Q: The target is a bacterial DUF4440 domain-containing protein: MNSDHDILTALNRDYINSVQTCDVKRFDEILAPDFYCSNPDRSLVDRAGFLKQTARPIAIRNLKAEDVLIRIIGDAAIIHARTSYVMPDGSAGGGRYTDVWAKIGGQWLAVSAHVTR

The starting antibody Fv, numbered sequentially along each chain, is: VH: EVQLVESGGGLVQPGGSLRLSCAASGFTISSDRIHWVRQAPGKGLEWVAAILAEYDIIYYADSVKGRFTISADTSKNTAYLQMNSLRAEDTAVYYCSRYRFLRGADVWGQGTLVTVSS VL: DIQMTQSPSSLSASVGDRVTITCRASQDTHFPVAWYQQKPGKAPKLLIYSNDKLQSGVPSRFSGSRSGTDFTLTISSLQPEDFATYYCQQYGRSPGTFGQGTKVEIK

Structure prediction before any mutation:
């Protein structure tokens, strides 16, 4: 039997891999209907906008989440992480994210993402 | 008032093709998910394919991948299942259903029978 | 794929009996489960969604629960109209997989 922490660890891995691979289908499975993402350019996109954003080719390579901290607060969870990646020009890039998950209908779904650089 | 109606079933020889239709009324299929679920005679339910037309997100069961194509025509509020290279094991009643993400399949059509036989 | 193993495959019970049907998921990834009732020659009908939520218009004698990878449908007092085949389905990950069904026969 997997704990909520085990489930969220796997979901975080799926989230990051889906960003790197433009995996719209996996996001369709793990994003809540009312999901929003705050992008580094200060835009706020809803679920539809995020799926469209994900479908576009990604220019960065070797996207990784590091220093992952998962905090579970009842039926809510907050995931903090640092990102690292390689820019198109070969230089190193990175940022942080703070994502909120909720246990809805018997499963954990992402409800909010906030990405800084 | 919410309704799904399948059509297009029939008798077809192995290797043949058939197109099923799922006409929706009382809701707009572009905003909801349409699933095809089949049931072989005397057997259980088997999920076949799904489409979320708004985003062109399409799923197939491994048993039909490469042979079946799901599509939607939002102007006719109708989903389709194109079945090619049919095999005897594809013989089943084919249902379409409306899947709401948090609510499961809350609307089903009456089903249409597909028989694949020599 | 997530396999849903349903038991028993069939059962016989009397009107008024408490009936329990179980599905076990092959993976513990915390998926929502739905329960459907299907009568001969008819389409399935949704009874329970999200493990334990009762669909509108479904009698309150039907209930659902989850314990780990075990999901349960309970009929608290079986009625003659409950003669049917029951299916579970996980619908958190595609493909949404069904259990093989449980036929409930009234003695």
């Amino acid at each position: 039997m997997n704990s909520d922490h085990d489930i969220l660890t796997a979901l975080n891995r799926d989230y990051i891999n889906s960003v790197q691979t433009c995996d719209v289908k996996r996001f369709d499975e793990i994003l809540a209907p009312d999901f929003y993402c705050s992008n580094p350019d200060r835009s706020l996109v809803d679920r539809a906008g995020f799926l469209k954003q994900t479908a576009r080719p990604i220019a960065i390579r070797n996207l990784k989440a590091e220093d992952v901290l998962i905090r579970i607060i009842g039926d809510a969870a907050i995931i903090h992480a640092r990102t690292s990646y390689v820019m198109p020009d070969g230089s190193a890039g990175g940022g942080r994210y703070t994502d909120v998950w909720a246990k809805i209908g018997g499963q954990w779904l992402a409800v909010s993402a906030h990405v800084t650089r | 008032e919410v309704q799904l109606v399948e059509s297009g079933g029939g008798l077809v020889q192995p290797g043949g093709s058939l197109r099923l239709s799922c006409a929706a009324s009382g809701f707009t299929i572009s905003s909801d998910r349409i699933h095809w679920v089949r049931q072989a005679p005397g057997k259980g339910l088997e999920w076949v394919a799904a489409i979320l037309a708004e985003y062109d997100i399409i799923y197939y069961a491994d048993s039909v991948k490469g042979r079946f194509t799901i599509s939607a025509d939002t102007s006719k509020n109708t989903a389709y299942l194109q079945m090619n290279s049919l095999r005897a094991e594809d013989t089943a009643v084919y249902y379409c259903s409306r899947y709401r993400f948090l609510r499961g399949a809350d609307v089903w059509g009456q089903g249409t029978l597909v028989t694949v036989s020599s | 794929d997530i396999q849903m193993t349903q038991s028993p495959s069939s059962l016989s019970a009397s009107v008024g009996d408490r009936v329990t049907i179980t599905c076990r998921a092959s993976q513990d990834t915390h998926f929502p489960v739905a329960w459907y009732q299907q009568k001969p020659g008819k389409a399935p009908k949704l009874l329970i969604y999200s493990n334990d939520k009762l669909q509108s218009g479904v009698p309150s004698r039907f209930s659902g629960s989850r314990s780990g990878t075990d999901f349960t449908l309970t009929i608290s007092s079986l009625q003659p109209e409950d003669f049917a085949t029951y299916y579970c389905q996980q619908y958190g990950r595609s493909p949404g997989t069904f259990g093989q069904g449980t036929k409930v026969e009234i003695k």

A: Every outcome here rests on scoring the interface of a predicted structure, so both structures and outcomes are computed, not measured.

Q: What happens with heavy L52->Q and heavy Y55->H?

A: The design scores below the start, which remains the working design. In CDR-H2, heavy L52 grazes target D28, whereas glutamine finds no lasting contact. Histidine at heavy 55 rests against target A48 and L51 as tyrosine does, and heavy L102 gains contact with target L109. These small differences do not explain the drop.

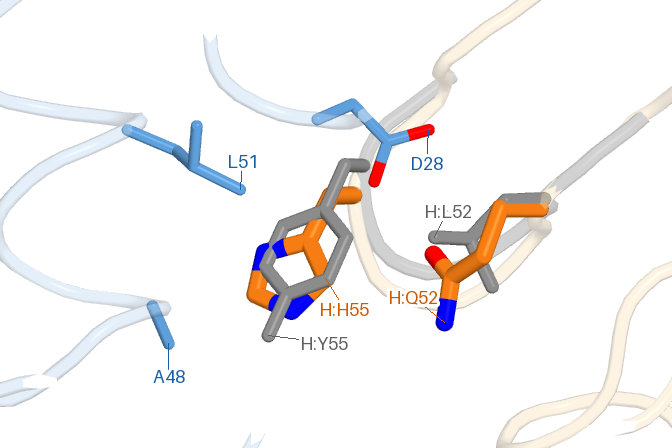
Heavy Y55->H and L52->Q are shown near target D28, A48 and L51, with old side chains gray, new ones orange and target residues blue. Throughout, dashed lines are the polar contacts of just the one model drawn; only those that persist from model to model count as bonds in the text.

Q: How about heavy R33->H with heavy F101->A?

A: That pair scores below the working design and is dropped. Heavy R33 in CDR-H1 forms a salt bridge with target D28, which histidine reduces to a hydrogen bond. Heavy F101 in CDR-H3 lies against target P33 and L109, but alanine reaches only P33. Either the lost charge pairing or the lost nonpolar contact could be responsible.

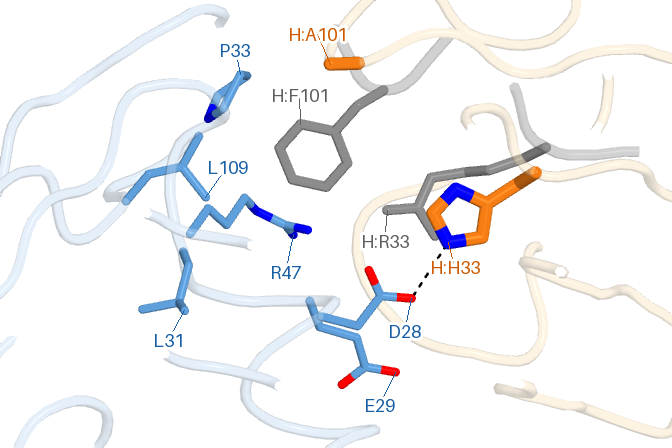
Heavy F101->A and R33->H appear with target D28, E29, L31, P33, R47 and L109.

Q: And light G92->F?

A: It scores far below the working design, so glycine stays. This CDR-L3 residue only skims target E29 and Q107. With phenylalanine, the complex cannot be placed reliably, leaving no new contacts to read. The loop may have little room for a side chain here, or may need glycine's backbone freedom.

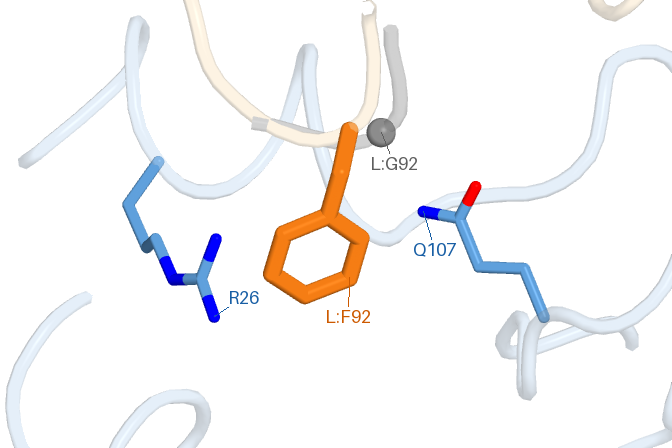
Light G92->F is shown beside target R26 and Q107.

Q: What do light D28->G and light F31->I do together?

A: They score below the working design, and neither is kept. In CDR-L1, light D28 sits against target M1 and N2 and hydrogen-bonds with N2. Glycine gives this up, and light H30 also loses its bond to the backbone of target N2. Light F31 brushes target G106 and Q107, while isoleucine makes a backbone-to-backbone hydrogen bond with G106. Releasing the target's N-terminus plausibly outweighs that gain, though the changes are not separated.

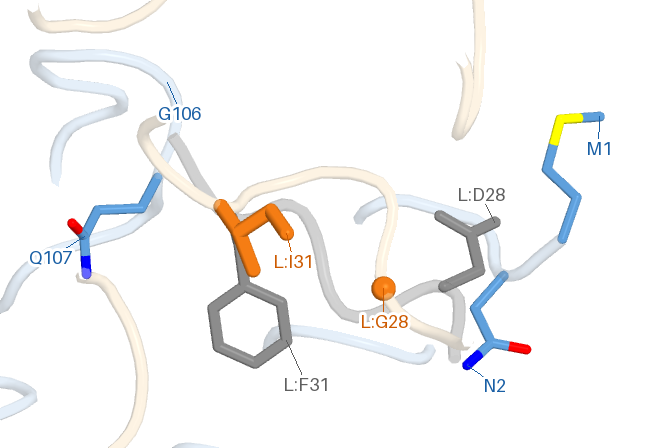
Light D28->G and F31->I are drawn with target M1, N2, G106 and Q107.

Q: How does heavy Y55->N fare?

A: This one scores above the start and becomes the working design. Asparagine keeps tyrosine's contacts with target A48 and L51 and adds a hydrogen bond to the A48 backbone. A smaller, nonaromatic side chain may fit better against this helix. The comparison does not tell us whether the bond itself matters.

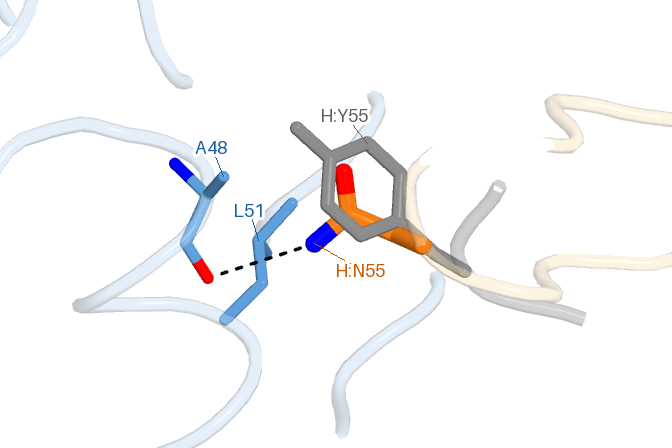
Heavy Y55->N is shown against target A48 and L51.

Q: What about light P32->T plus light R93->D?

A: The result scores far below the working design and is set aside. Beforehand, light P32 in CDR-L1 touches target Q107, and light R93 in CDR-L3 forms a salt bridge with target E29 while lying against the similarly charged R26. Afterward, there is no dependable model of the complex. Aspartate might suit target R26 but repel E29, and removing proline might loosen CDR-L1. Neither change can be singled out.

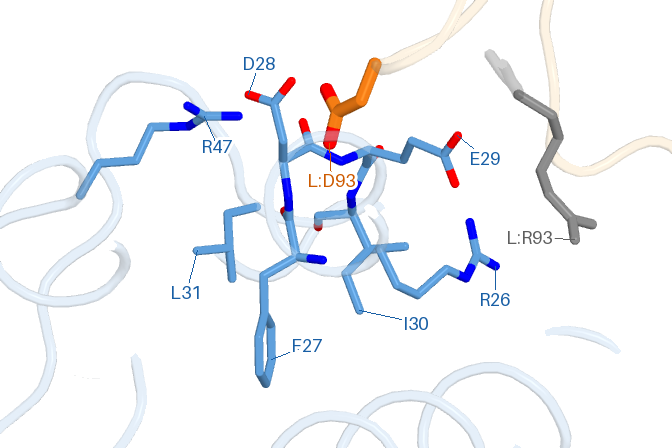
Light R93->D, with the variant laid onto the earlier design's pose, appears with target R26, F27, D28, E29, I30, L31 and R47.

Q: And heavy F101->K with light F31->S?

A: Together they score above the working design, and both are carried forward. Heavy F101 rests on target A32, P33 and L109. Lysine lies along target E29, P33 and L109 and hydrogen-bonds to the backbone of D28 and E29, despite approaching the positive R47. Its carbon chain probably preserves nonpolar contact while its amine reaches backbone oxygens.

Serine at light 31 gives up a faint touch on target G106 and Q107. Nearby, light P32 gains contact with target G106, and light S50 bonds to the backbone of target G105. Either change, or both, could supply the improvement.

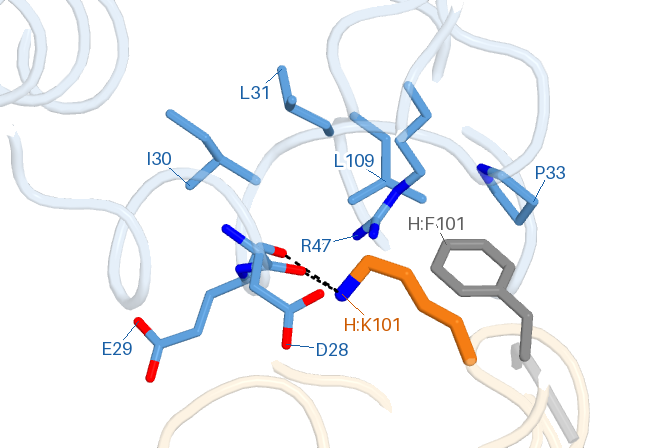
Heavy F101->K is shown among target D28, E29, I30, L31, P33, R47 and L109.

Q: Where does light G92->D land?

A: It scores below the working design and is not kept. Aspartate, like glycine, only skims target E29 and Q107, but contacts shift elsewhere. Heavy L102 meets target L109 and light N51 bonds to the backbone of target G105, while light D28 loses its contact with target M1 and its hydrogen bonds with N2. Taken with the phenylalanine result, this suggests that a side chain here disturbs how the light chain sits.

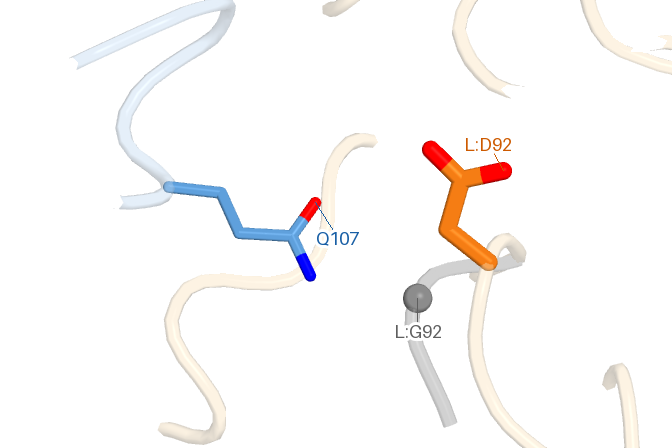
Light G92->D is shown near target Q107, with the old binder laid onto the new pose.

Q: What does heavy N55->L do?

A: The design scores about level with the working design, which retains asparagine. Leucine still touches target A48 but loses the backbone hydrogen bond and the contact with L51. Heavy E54 also leaves target A48, and light P32 leaves target G106. The bond therefore looks dispensable, and the earlier gain may owe more to replacing the aromatic ring.

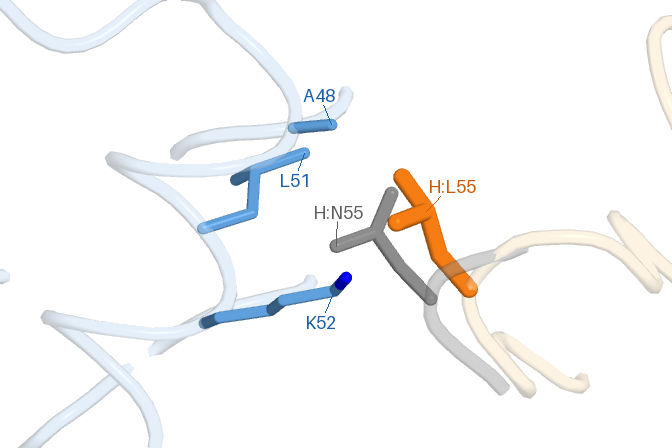
Heavy N55->L appears beside target A48, L51 and K52.

Q: How about light S94->N?

A: The two designs score about the same, so serine stays. Both residues bond to target E29 through their own backbone in CDR-L3, and asparagine adds a side-chain bond to it. Meanwhile, light P32 loses contact with target G106, and light S50 loses its bond to target G105. The gain and losses may cancel, or each may matter little.

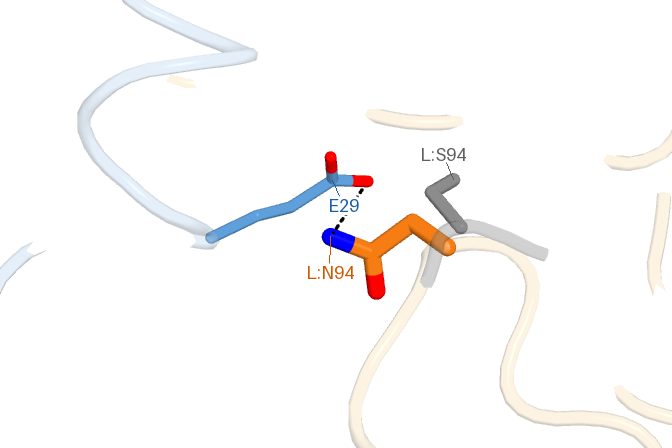
Light S94->N is drawn with target E29.

Q: And heavy Y59->H?

A: It scores on a par with the working design and is not adopted. Tyrosine in CDR-H2 leans on target K25 and hydrogen-bonds to target D28, whereas histidine keeps only the K25 contact. A ring against the lysine's carbon chain may be enough here.

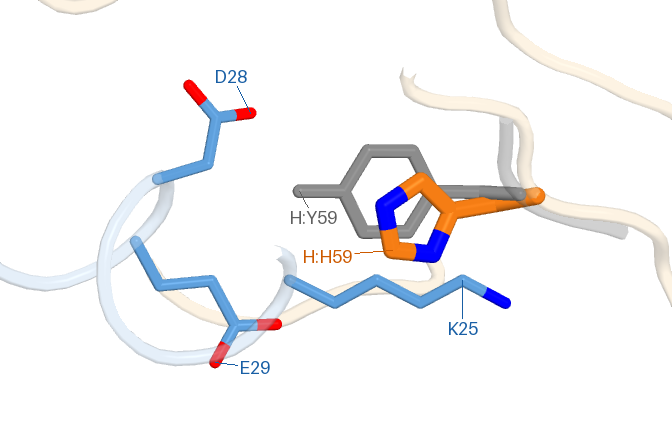
Heavy Y59->H is shown with target K25, D28 and E29.

Q: What comes of light P32->A?

A: Alanine scores below proline, which stays. Proline touches target G106 and Q107, but alanine touches only Q107. Light D28 also loses its contact with target M1 and its hydrogen bonds with N2. Other designs shed the G106 contact without penalty, so proline's likelier contribution is its rigid ring, which may hold CDR-L1 in shape against the target's N-terminus.

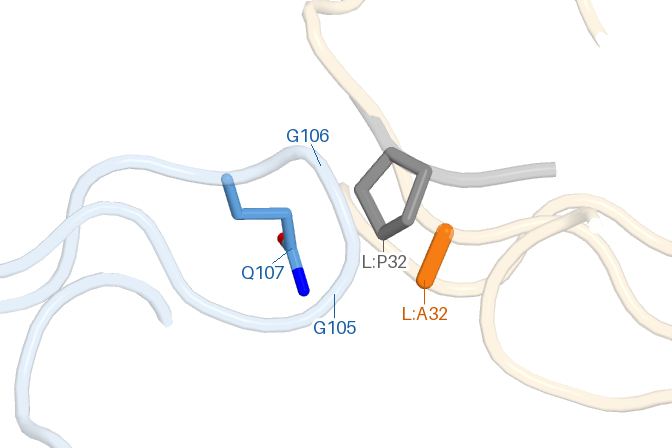
Light P32->A appears next to target G105, G106 and Q107.

Q: What happens with heavy I57->S and heavy Y59->D?

A: This design scores far below the working design and is discarded. Heavy I57 normally nestles against target V24 and D28, with heavy Y59 touching K25 and bonding to D28 on the same helix. The variant has no trustworthy placement. Both changes remove nonpolar surface, and aspartate would put negative charge near target D28. Either effect could explain the fall.

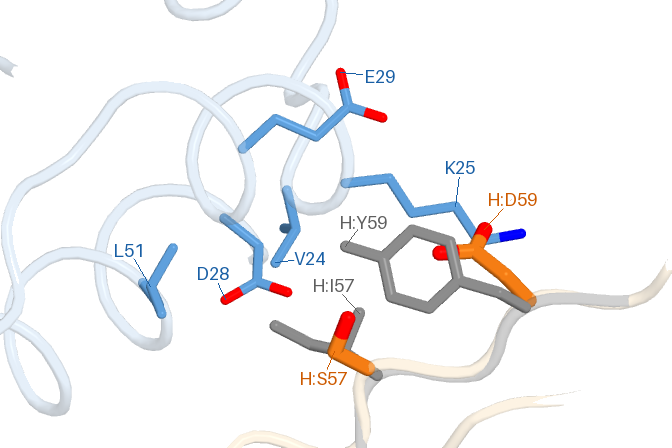
Heavy I57->S and Y59->D, with the variant laid onto the earlier design's pose, are shown with target V24, K25, D28, E29 and L51.

Q: And light S50->G with light Y91->L?

A: The pair scores below the working design, so neither is kept. Light S50 in CDR-L2 touches target G105 and bonds to its backbone, while light Y91 in CDR-L3 just grazes it. Neither replacement keeps a stable contact. Heavy L102 gains target L109, and light H30 forms a backbone-to-backbone bond with target Q107, but light D28 loses its contact with target M1 and its bonds with N2. Letting go of G105 may shift the light chain, though the separate effects are unknown.

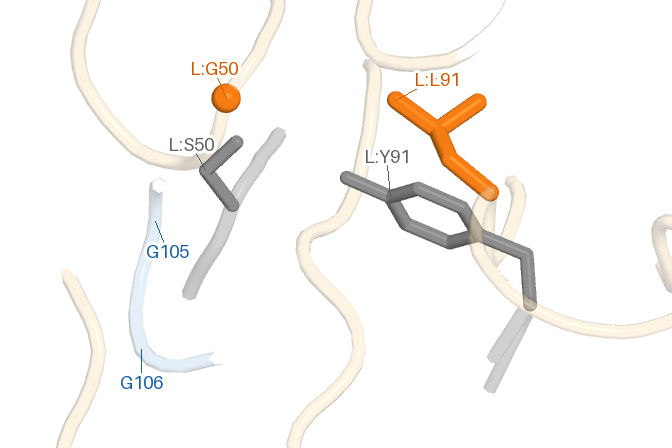
Light S50->G and Y91->L are drawn with target G105 and G106.

Q: Which design is best overall?

A: The one carrying heavy Y55->N, heavy F101->K and light F31->S scores far above the start, and its interface is predicted with confidence.

Its sequence is: VH: EVQLVESGGGLVQPGGSLRLSCAASGFTISSDRIHWVRQAPGKGLEWVAAILAENDIIYYADSVKGRFTISADTSKNTAYLQMNSLRAEDTAVYYCSRYRKLRGADVWGQGTLVTVSS VL: DIQMTQSPSSLSASVGDRVTITCRASQDTHSPVAWYQQKPGKAPKLLIYSNDKLQSGVPSRFSGSRSGTDFTLTISSLQPEDFATYYCQQYGRSPGTFGQGTKVEIK

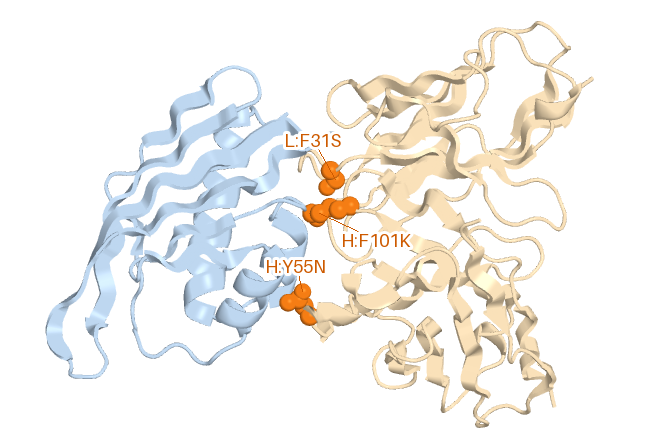
The whole final complex is shown with the target pale blue, the binder pale orange and side chains that differ from the start as orange spheres.

Q: What does this target want from a binder?

A: On the heavy chain, the predictions favor gripping the target helix around V24 to E29, with a positive residue at heavy 33, a nonpolar one at 57, and tyrosine or histidine at 59. Heavy 101 appears to suit lysine, which reaches that helix's backbone while covering target P33 and L109. Heavy 55 does best with a medium-sized, nonaromatic side chain against target A48.

On the light chain, they favor D28 and H30 at the target's N-terminus, P32 and S50 against target G105 to Q107, glycine at light 92, and arginine at light 93 beside target R26. The preferences at heavy 33, 57 and 101 and light 28, 50 and 93 come from paired changes, and light H30 rests on contacts alone, so these are less certain.

The predictions argue against adding a side chain at light 92, replacing light P32, or shrinking the nonpolar contacts at heavy 57 and 101. They also suggest caution with acidic residues facing target D28 and E29. An extra hydrogen bond alone need not improve predicted binding.